Side-chain replacements in a minibinder for an enoyl-CoA hydratase/isomerase

The binder covers a surface of a Pseudomonadota enoyl-CoA hydratase/isomerase made up of the start of the target chain, an exposed strand edge, a nonpolar patch and a helix bearing charged side chains. All structures and outcomes here are computed, and none has been tested by experiment.

Target sequence: MRALANATVTIVAAVNGKAVGIGTTMLLHCDHVLLADDAQLITPFVNLALVPEAASSYLLPLTIGHVKAFEMFALGDPVDAATAVSWGVANRVVPAATLREEAQHVAERFASKPVGSLTAMKRLMRDAARITDQVNSERFIFRKRLKSAEAKEAFAAFADKRKPDFTKISG

Starting binder, 77 residues: MSRIEREHREAVEVLERFLEIVERHPEVDRVVAYVEPGEPRPGFRVPDFIFEIDYTEAYRREVEELDRRTGRVRRLD

Predicted complex (target, then binder):
């Protein structure tokens, strides 16, 4: 995650279909995000008895506020493209058929700007040290959650294609 | 280690390695990352997408080697 936190190159993301886990959390490190009209953002961490990753536990509340971030993480329900734009996670919804063309076009617009200024501006906008600290905190907790009784149930239920039952498990 | 955790770790590694390549080449002025659902595999949901990463002409050989090794990085024409 260090390269992602420290990246000063302009990154344009183009999302088609479902973006699950890192496919969603990496968007918080991108500078421009286009979503196809069928795109869905899915953060399944809590449903797997895990925790968010890629500093998303810091960046998502910073972007959309605590109550929406909590709901998105805790429930793991898909966020559709229009909602993601309205929340400020993405810039535009575009037709899937033109997604790649639109992504290339906007990337070319950024590339026509002074690269030294874009780099310096991104450094000012991104607190890479704070982001890195959050990744380390998440990783420590994530490793503990992987060994939890709840994670064992969540993964077993997934493998068995059944709903997990956490009501008789103490963490 | 679960298959879900392995697929997730691989996806993160590809992204990180690609950005490390880009960092060593200051002539690269943009990156386009295409995020798409991955090919269906039994028992996997977390990495159910494929990274497609677009770049300028910089680092062609290094990026192509990463793609050959992982199958997760593409240059778009």
């Amino acid at each position: 995650m260090r390269a992602l936190a420290n990246a000063t190159v302009t990154i344009v993301a183009a999302v088609n279909g479902k973006a699950v886990g890192i496919g969603t959390t990496m968007l918080l490190h991108c500078d421009h995000v286009l979503l196809a009209d069928d795109a869905q953002l899915i953060t399944p961490f809590v449903n797997l008895a895990l925790v968010p990753e890629a500093a998303s536990s810091y960046l998502l509340p910073l972007t959309i506020g605590h109550v929406k971030a909590f709901e998105m993480f805790a429930l793991g329900d898909p966020v559709d493209a229009a909602t993601a734009v309205s929340w400020g996670v993405a810039n535009r919804v575009v037709p899937a058929a033109t997604l790649r063309e639109e992504a290339q076009h906007v990337a070319e617009r950024f590339a026509s700007k002074p690269v030294g200024s874009l780099t310096a501006m991104k450094r000012l906008m991104r607190d890479a040290a704070r982001i890195t600290d959050q990744v380390n905190s998440e990783r420590f907790i994530f490793r503990k959650r992987l060994k939890s009784a709840e994670a064992k149930e969540a993964f077993a239920a997934f493998a068995d294609k059944r709903k997990p039952d956490f009501t008789k498990i103490s963490g | 280690m679960s298959r879900i955790e392995r697929e997730h770790r691989e996806a993160v590694e590809v992204l990180e390695r690609f950005l490390e390549i880009v960092e060593r080449h200051p002539e690269v002025d943009r990156v386009v990352a295409y995020v798409e659902p991955g090919e269906p595999r039994p028992g996997f949901r977390v990495p159910d997408f494929i990274f497609e990463i677009d770049y300028t002409e910089a680092y062609r050989r290094e990026v192509e080697e990463l793609d050959r090794r992982t199958g997760r990085v593409r240059r778009l024409d």

The binder's first strand pairs with target residues T10 to N16 through backbone hydrogen bonds, while its first helix lies over target M1 to L4, I22 and M26. Each candidate is compared with the working design, the best so far, which is initially the starting binder. Replacements always refer to the binder.

1. E36W removes a first-strand salt bridge to target R100, and D48L changes a second-strand residue with no steady target contact. With both adopted, the binder is predicted to bind far more loosely, and the candidate is dropped. No reliable pose emerges. Losing the charge pair is a plausible cause, although D48L may also contribute.

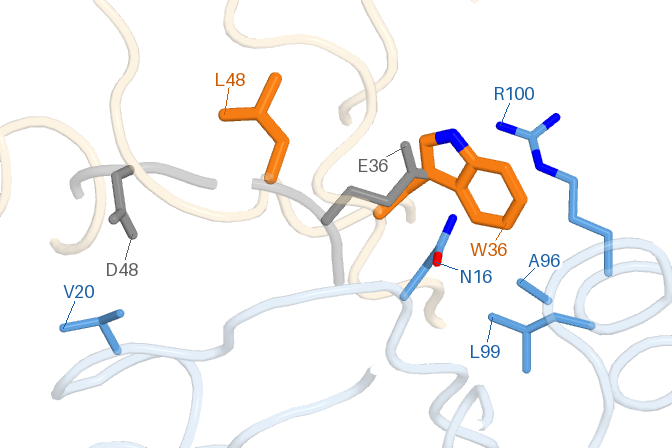
E36W and D48L near target N16, V20 and R100, with old side chains in gray, new ones in orange and target residues in blue. The close-ups each come from a single predicted structure, whose polar contacts are dashed; the text follows the consensus of the predictions, so the two can differ.

2. V46M and D54Y enlarge two loop residues, neither in steady contact with the target. The computed result is a loss relative to the working design, which is retained. The candidate cannot be placed with confidence, and the original contacts do not explain why.

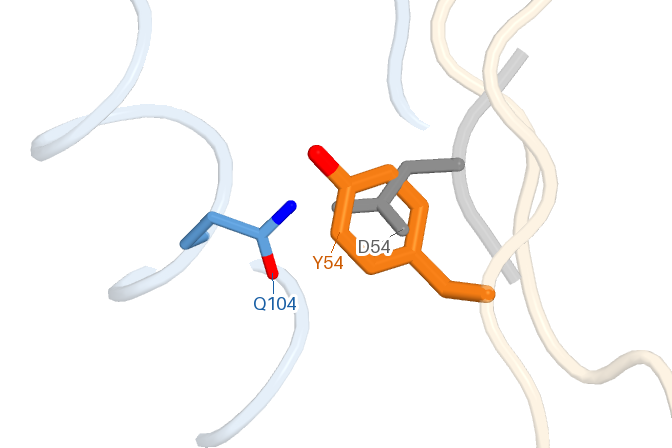
D54Y near target Q104, with the candidate laid onto the earlier pose.

3. V31R and V35R alter the pairing strand, where binder V31 rests on target V9 and I11, and binder V35 on target V15, G23 and M26. Predicted binding worsens sharply, and the pair is discarded. There is no dependable pose, probably because long, charged arginines fit poorly where compact valines meet a nonpolar surface.

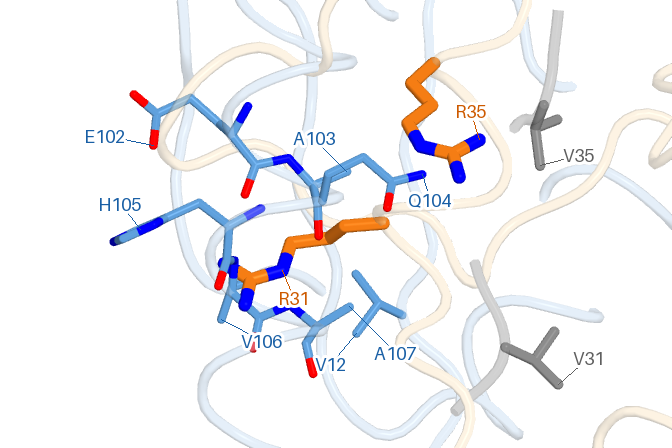
V31R and V35R near target V12 and E102 to A107, with the candidate laid onto the earlier pose.

4. L19A shortens a helix side chain lying on target A3 and L4, and L76F enlarges a third-strand residue lying on target R100. This binder is predicted to underperform the working design and is set aside. Its placement is uncertain. Alanine probably leaves target L4 less well covered, but the two effects cannot be separated.

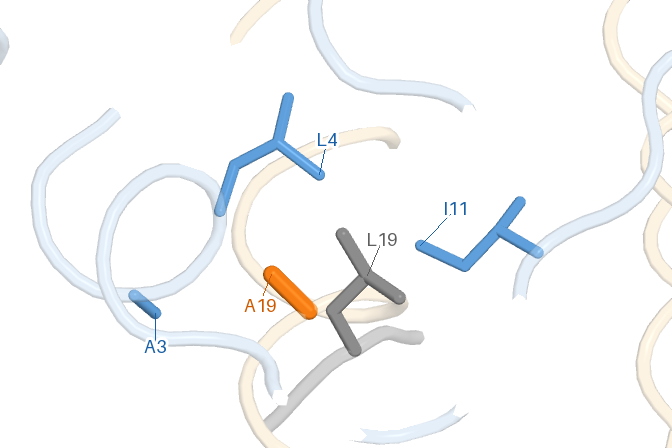
L19A beside target A3, L4 and I11.

5. E20Y changes a helix residue that only grazes target A3, and L76E puts an acid in place of the leucine against target R100. The candidate is expected to bind far less avidly than the working design and is not kept. No clear pose is found. Glutamate could in principle pair with that arginine, and the contacts leave the loss unexplained.

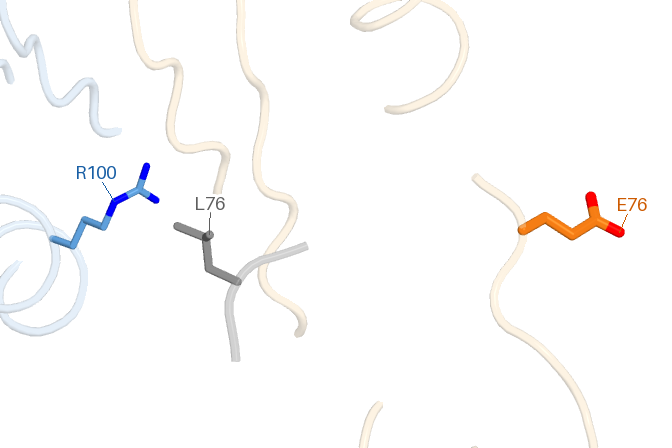
L76E near target R100, with the candidate laid onto the earlier pose.

6. R30K changes a loop residue resting on target A107, E108 and A111, while D54T changes one without a steady partner. The predicted interface is poorer, so the working design stands. The pose is unresolved. Lysine keeps the charge but lacks arginine's broad, flat end, which may matter against the target helix.

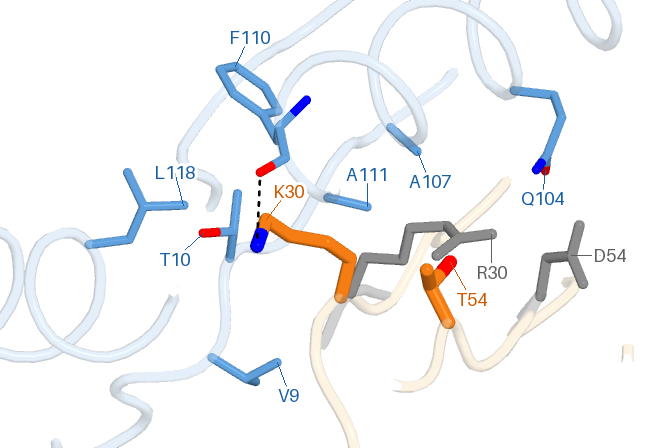
R30K and D54T with target residues including Q104, A107 and A111.

7. A33S adds a hydroxyl to a strand residue whose backbone bonds to target V12 and A14, and D54L makes the loop aspartate nonpolar. With these replacements, modelled binding is much looser, and neither is retained. No trustworthy pose results. A hydroxyl may be costly to bury near target I11 and M26, although D54L could also be responsible.

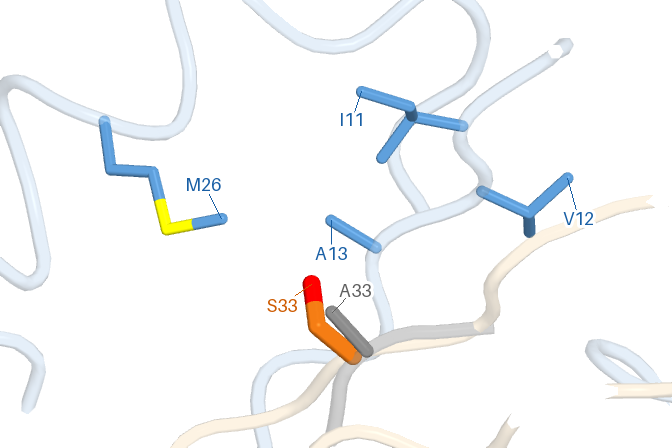
A33S beside target I11, V12, A13 and M26.

8. E16Q neutralizes a helix glutamate that hydrogen-bonds to the backbone of target M1 to L4, and D54E lengthens the loop aspartate. The prediction is a large loss relative to the working design, which stays. The candidate has no well-defined placement. A carboxylate accepts bonds from several backbone NH groups at once, a role glutamine probably fills less well.

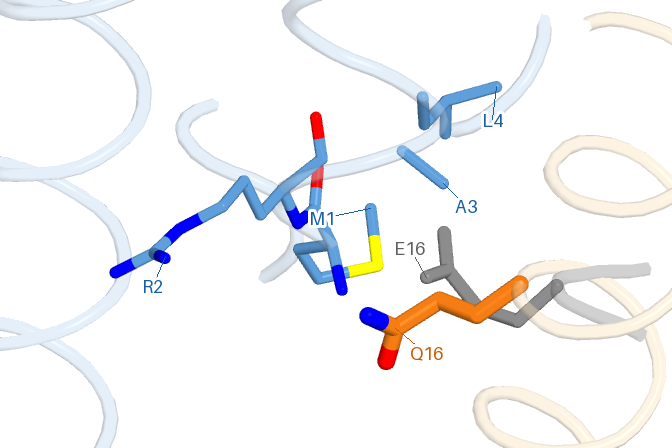
E16Q beside target M1, R2, A3 and L4.

9. L19K puts a charge on the residue covering target A3 and L4, and E36H replaces the salt-bridge partner of target R100. Predicted binding deteriorates greatly, and the candidate is rejected. It yields no reliable pose. As in candidates 1 and 4, a lost charge pair or lost nonpolar packing could account for this.

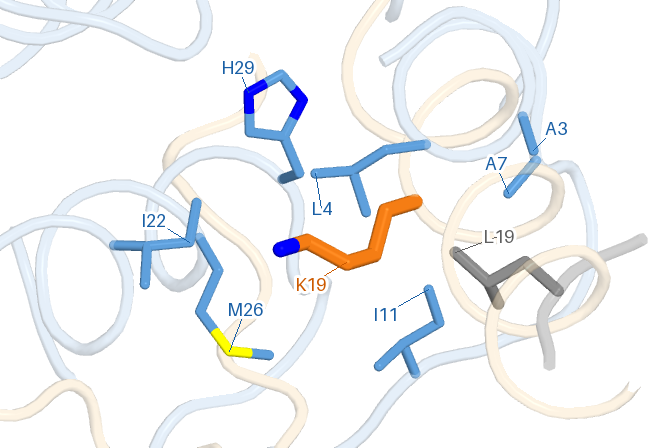
L19K near target A3, L4, I11 and M26, with the candidate laid onto the earlier pose.

10. D48I and D54V exchange two aspartates that lack steady target contacts for branched, nonpolar residues. This binder is predicted to fall far short of the working design and is dropped. Its pose is indeterminate. The aspartates may support the binder's own fold, but the contacts offer no explanation.

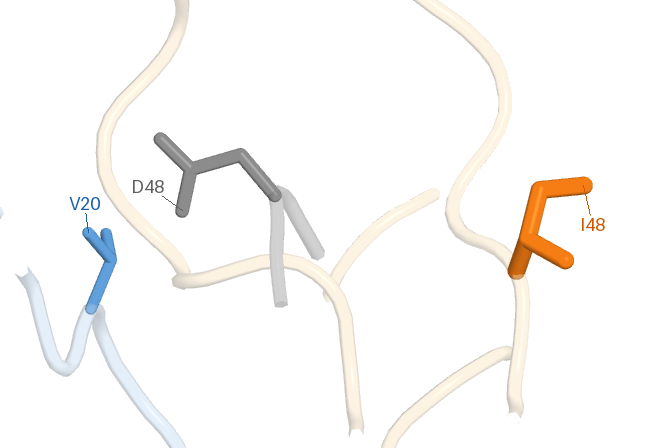
D48I near target V20, with the candidate laid onto the earlier pose.

11. E5A trims a helix residue that brushes target L146, and D29T changes a loop residue lying on target A111. The candidate is predicted to bind more avidly and becomes the working design. Binder A5 still only brushes target L146, while binder T29 rests on target V115. Removing two acids near nonpolar residues may help, though neither replacement can be credited alone.

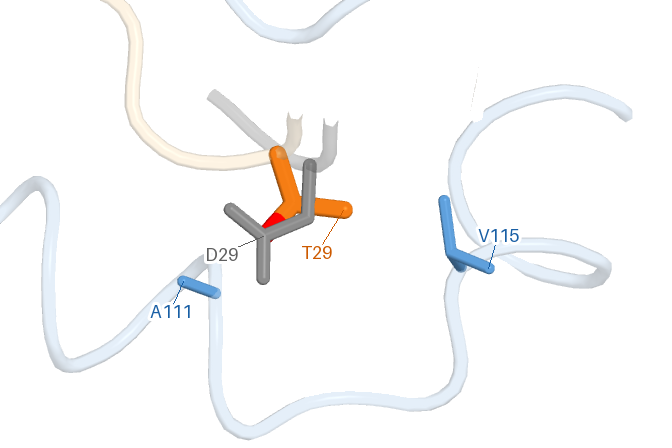
D29T with target A111 and V115.

12. E16M replaces the glutamate bonded to the target's first residues, and E52R reverses the charge of a second-strand residue that forms a salt bridge with target R100 and a hydrogen bond with target Q104. The computed interface is worse, and the pair is not kept. Binder M16 touches target M1, A3 and L4 without hydrogen bonding, and binder R52 merely grazes target A111. The pose shifts, drawing the binder helix toward target V20 and off target I22 and M26. The loss of both polar anchors is the likely reason.

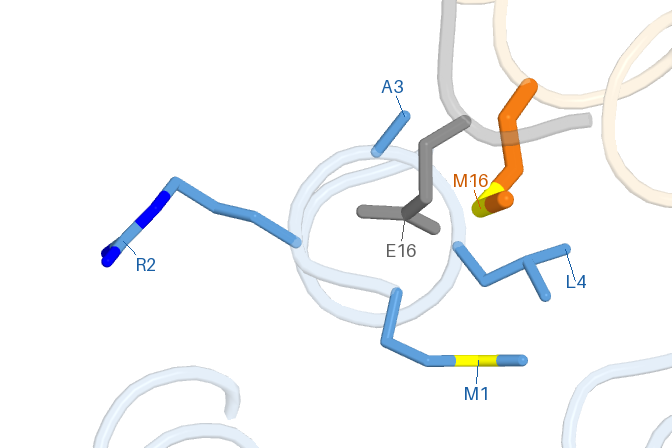
E16M beside target M1, R2, A3 and L4.

13. T29D restores aspartate at the position against target V115, and E52F removes the acid bonded to target R100 and Q104. Once these are adopted, predicted binding is looser, so the working design is unchanged. Binder D29 still meets target V115, and binder F52 lies on target A107 and E108. The shifted pose gains salt bridges to target R2 but loses packing on target I11, I22 and A107. As in candidate 12, the acid at binder position 52 may be needed to hold the pose, although the reversion could contribute.

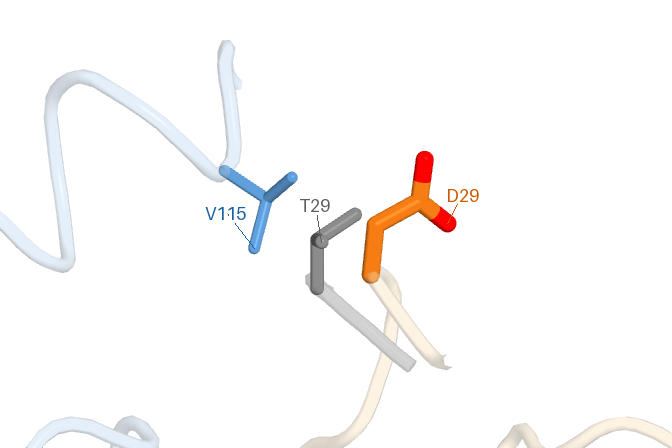
T29D beside target V115, with the earlier binder laid onto the new pose.

14. L15F enlarges a helix residue resting on target M26, and F51L shrinks a second-strand residue with no steady target contact. The modelled outcome is a loss, and the candidate is set aside. Binder F15 reaches both L4 and M26 of the target, binder R30 gains contact with target E108, and binder L51 has no steady partner. These contacts do not explain the decline, which may arise from packing within the binder.

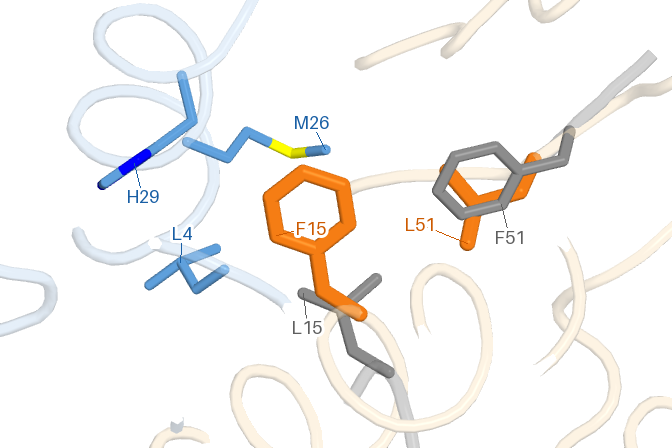
L15F and F51L with target L4, M26 and H29.

15. H8N changes a helix residue that lies on target I22 and hydrogen-bonds to target E53, and A33I enlarges the strand residue paired with target V12 and A14. Predicted binding improves, and this becomes the working design. Binder N8 keeps both interactions and adds a bond to the backbone of target I22. Binder I33 preserves the strand pairing and now packs against target I11 and M26, while binder E23 gains a salt bridge to target R2. The added bond and the better-filled nonpolar patch are both plausible contributors.

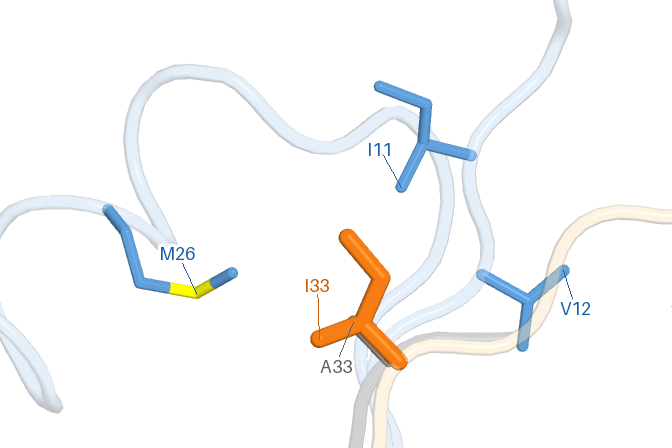
A33I beside target I11, V12 and M26.

16. V35P replaces the valine that pairs with target A14 and N16 and covers target V15, G23 and M26, while P42G changes a loop residue that grazes target K161. This binder is predicted to perform far below the working design and is discarded. Binder P35 touches target A14, N16 and L99 and makes a backbone bond to target R100, but its strand pairing is gone. Binder G42 skims target N16 to K18, the pose shifts, and binder N8 loses target E53. Proline has no backbone NH to donate, which probably disrupts the pairing.

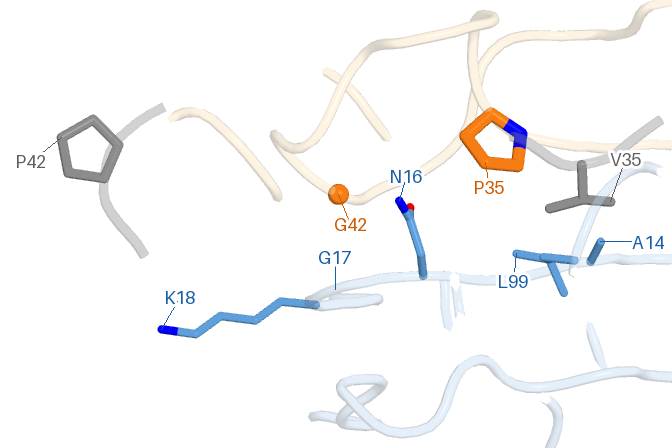
V35P and P42G near target A14, N16, G17, K18 and L99, with the earlier binder laid onto the new pose.

17. I4F enlarges a helix residue lying on target F158, and L76V shortens the residue now against target Q104. The candidate is predicted to bind more avidly and is carried forward. Binder F4 sits in a pocket formed by target V20, G21, P44, F45, L48 and L50, while binder V76 has no steady target contact. Binder P47 moves from target I22 to V20. Burial of the ring is the likeliest source of the gain, although it is not tested alone.

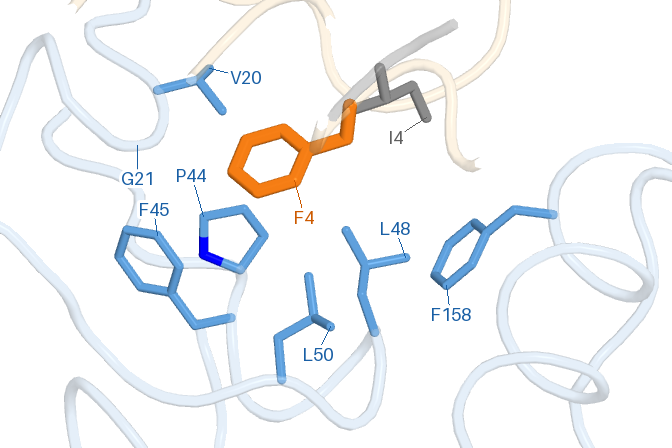
I4F among target V20, G21, P44, F45, L48, L50 and F158.

18. F4L replaces the ring in that pocket, and R45A trims a loop residue that only skims target V20. The predicted interface is worse, and the working design is retained. Binder L4 leaves the pocket for target F158, binder A45 still skims target V20, and binder N8 loses its packing and backbone bond with target I22. Leucine thus behaves like the original isoleucine, suggesting that the pocket suits an aromatic ring, though R45A may share in the loss.

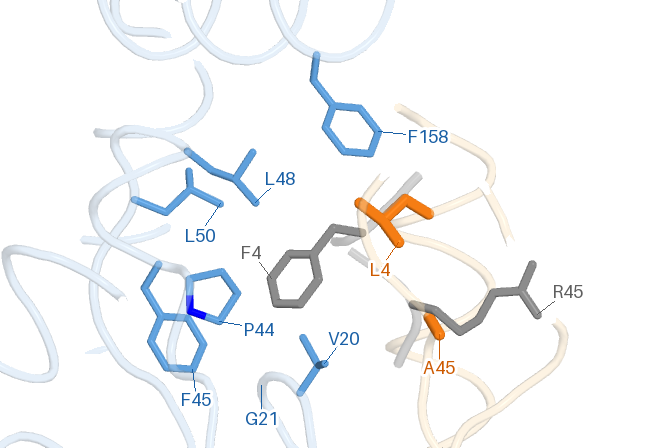
F4L and R45A with target V20, P44, F45, L48, L50 and F158.

The best design overall is candidate 17, carrying I4F, E5A, H8N, D29T, A33I and L76V. It has a confidently modelled interface and is predicted to bind far better than the starting binder.

Final sequence: MSRFARENREAVEVLERFLEIVERHPEVTRVVIYVEPGEPRPGFRVPDFIFEIDYTEAYRREVEELDRRTGRVRRVD

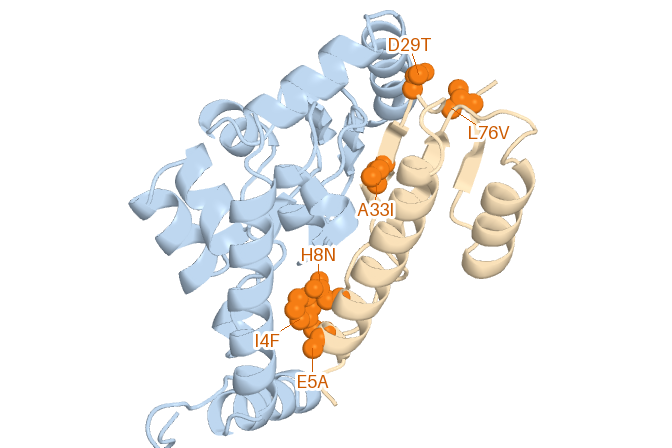
The final complex, with the target in pale blue, the binder in pale orange and side chains that differ from the start as orange spheres.

Because the replacements come in pairs, preferences at single positions are inferences. The predictions favor a binder that pairs with the target's strand edge, with nonpolar, β-branched side chains at binder positions 31, 33 and 35 covering target V9, I11, V15 and M26. On the binder helix, they favor phenylalanine at position 4 for the pocket around target F45, asparagine at 8 for target I22 and E53, and leucines at 15 and 19 over target L4. In the final model, binder F44, P47 and F49 add nonpolar cover around target V20 to M26.

The favored polar anchors are binder E16 against the backbone of the target's first residues, binder E52 against target R100 and Q104, and binder R30 against target E108. Small, uncharged residues suit binder positions 5 and 29. The predictions disfavor arginine, serine or proline at the inward-facing strand positions, and loss of the acids at binder positions 16 and 52. Binder E36, D48 and D54 also appear best left alone: none has a steady target contact in the final model, yet every candidate that replaces one is predicted to bind less well.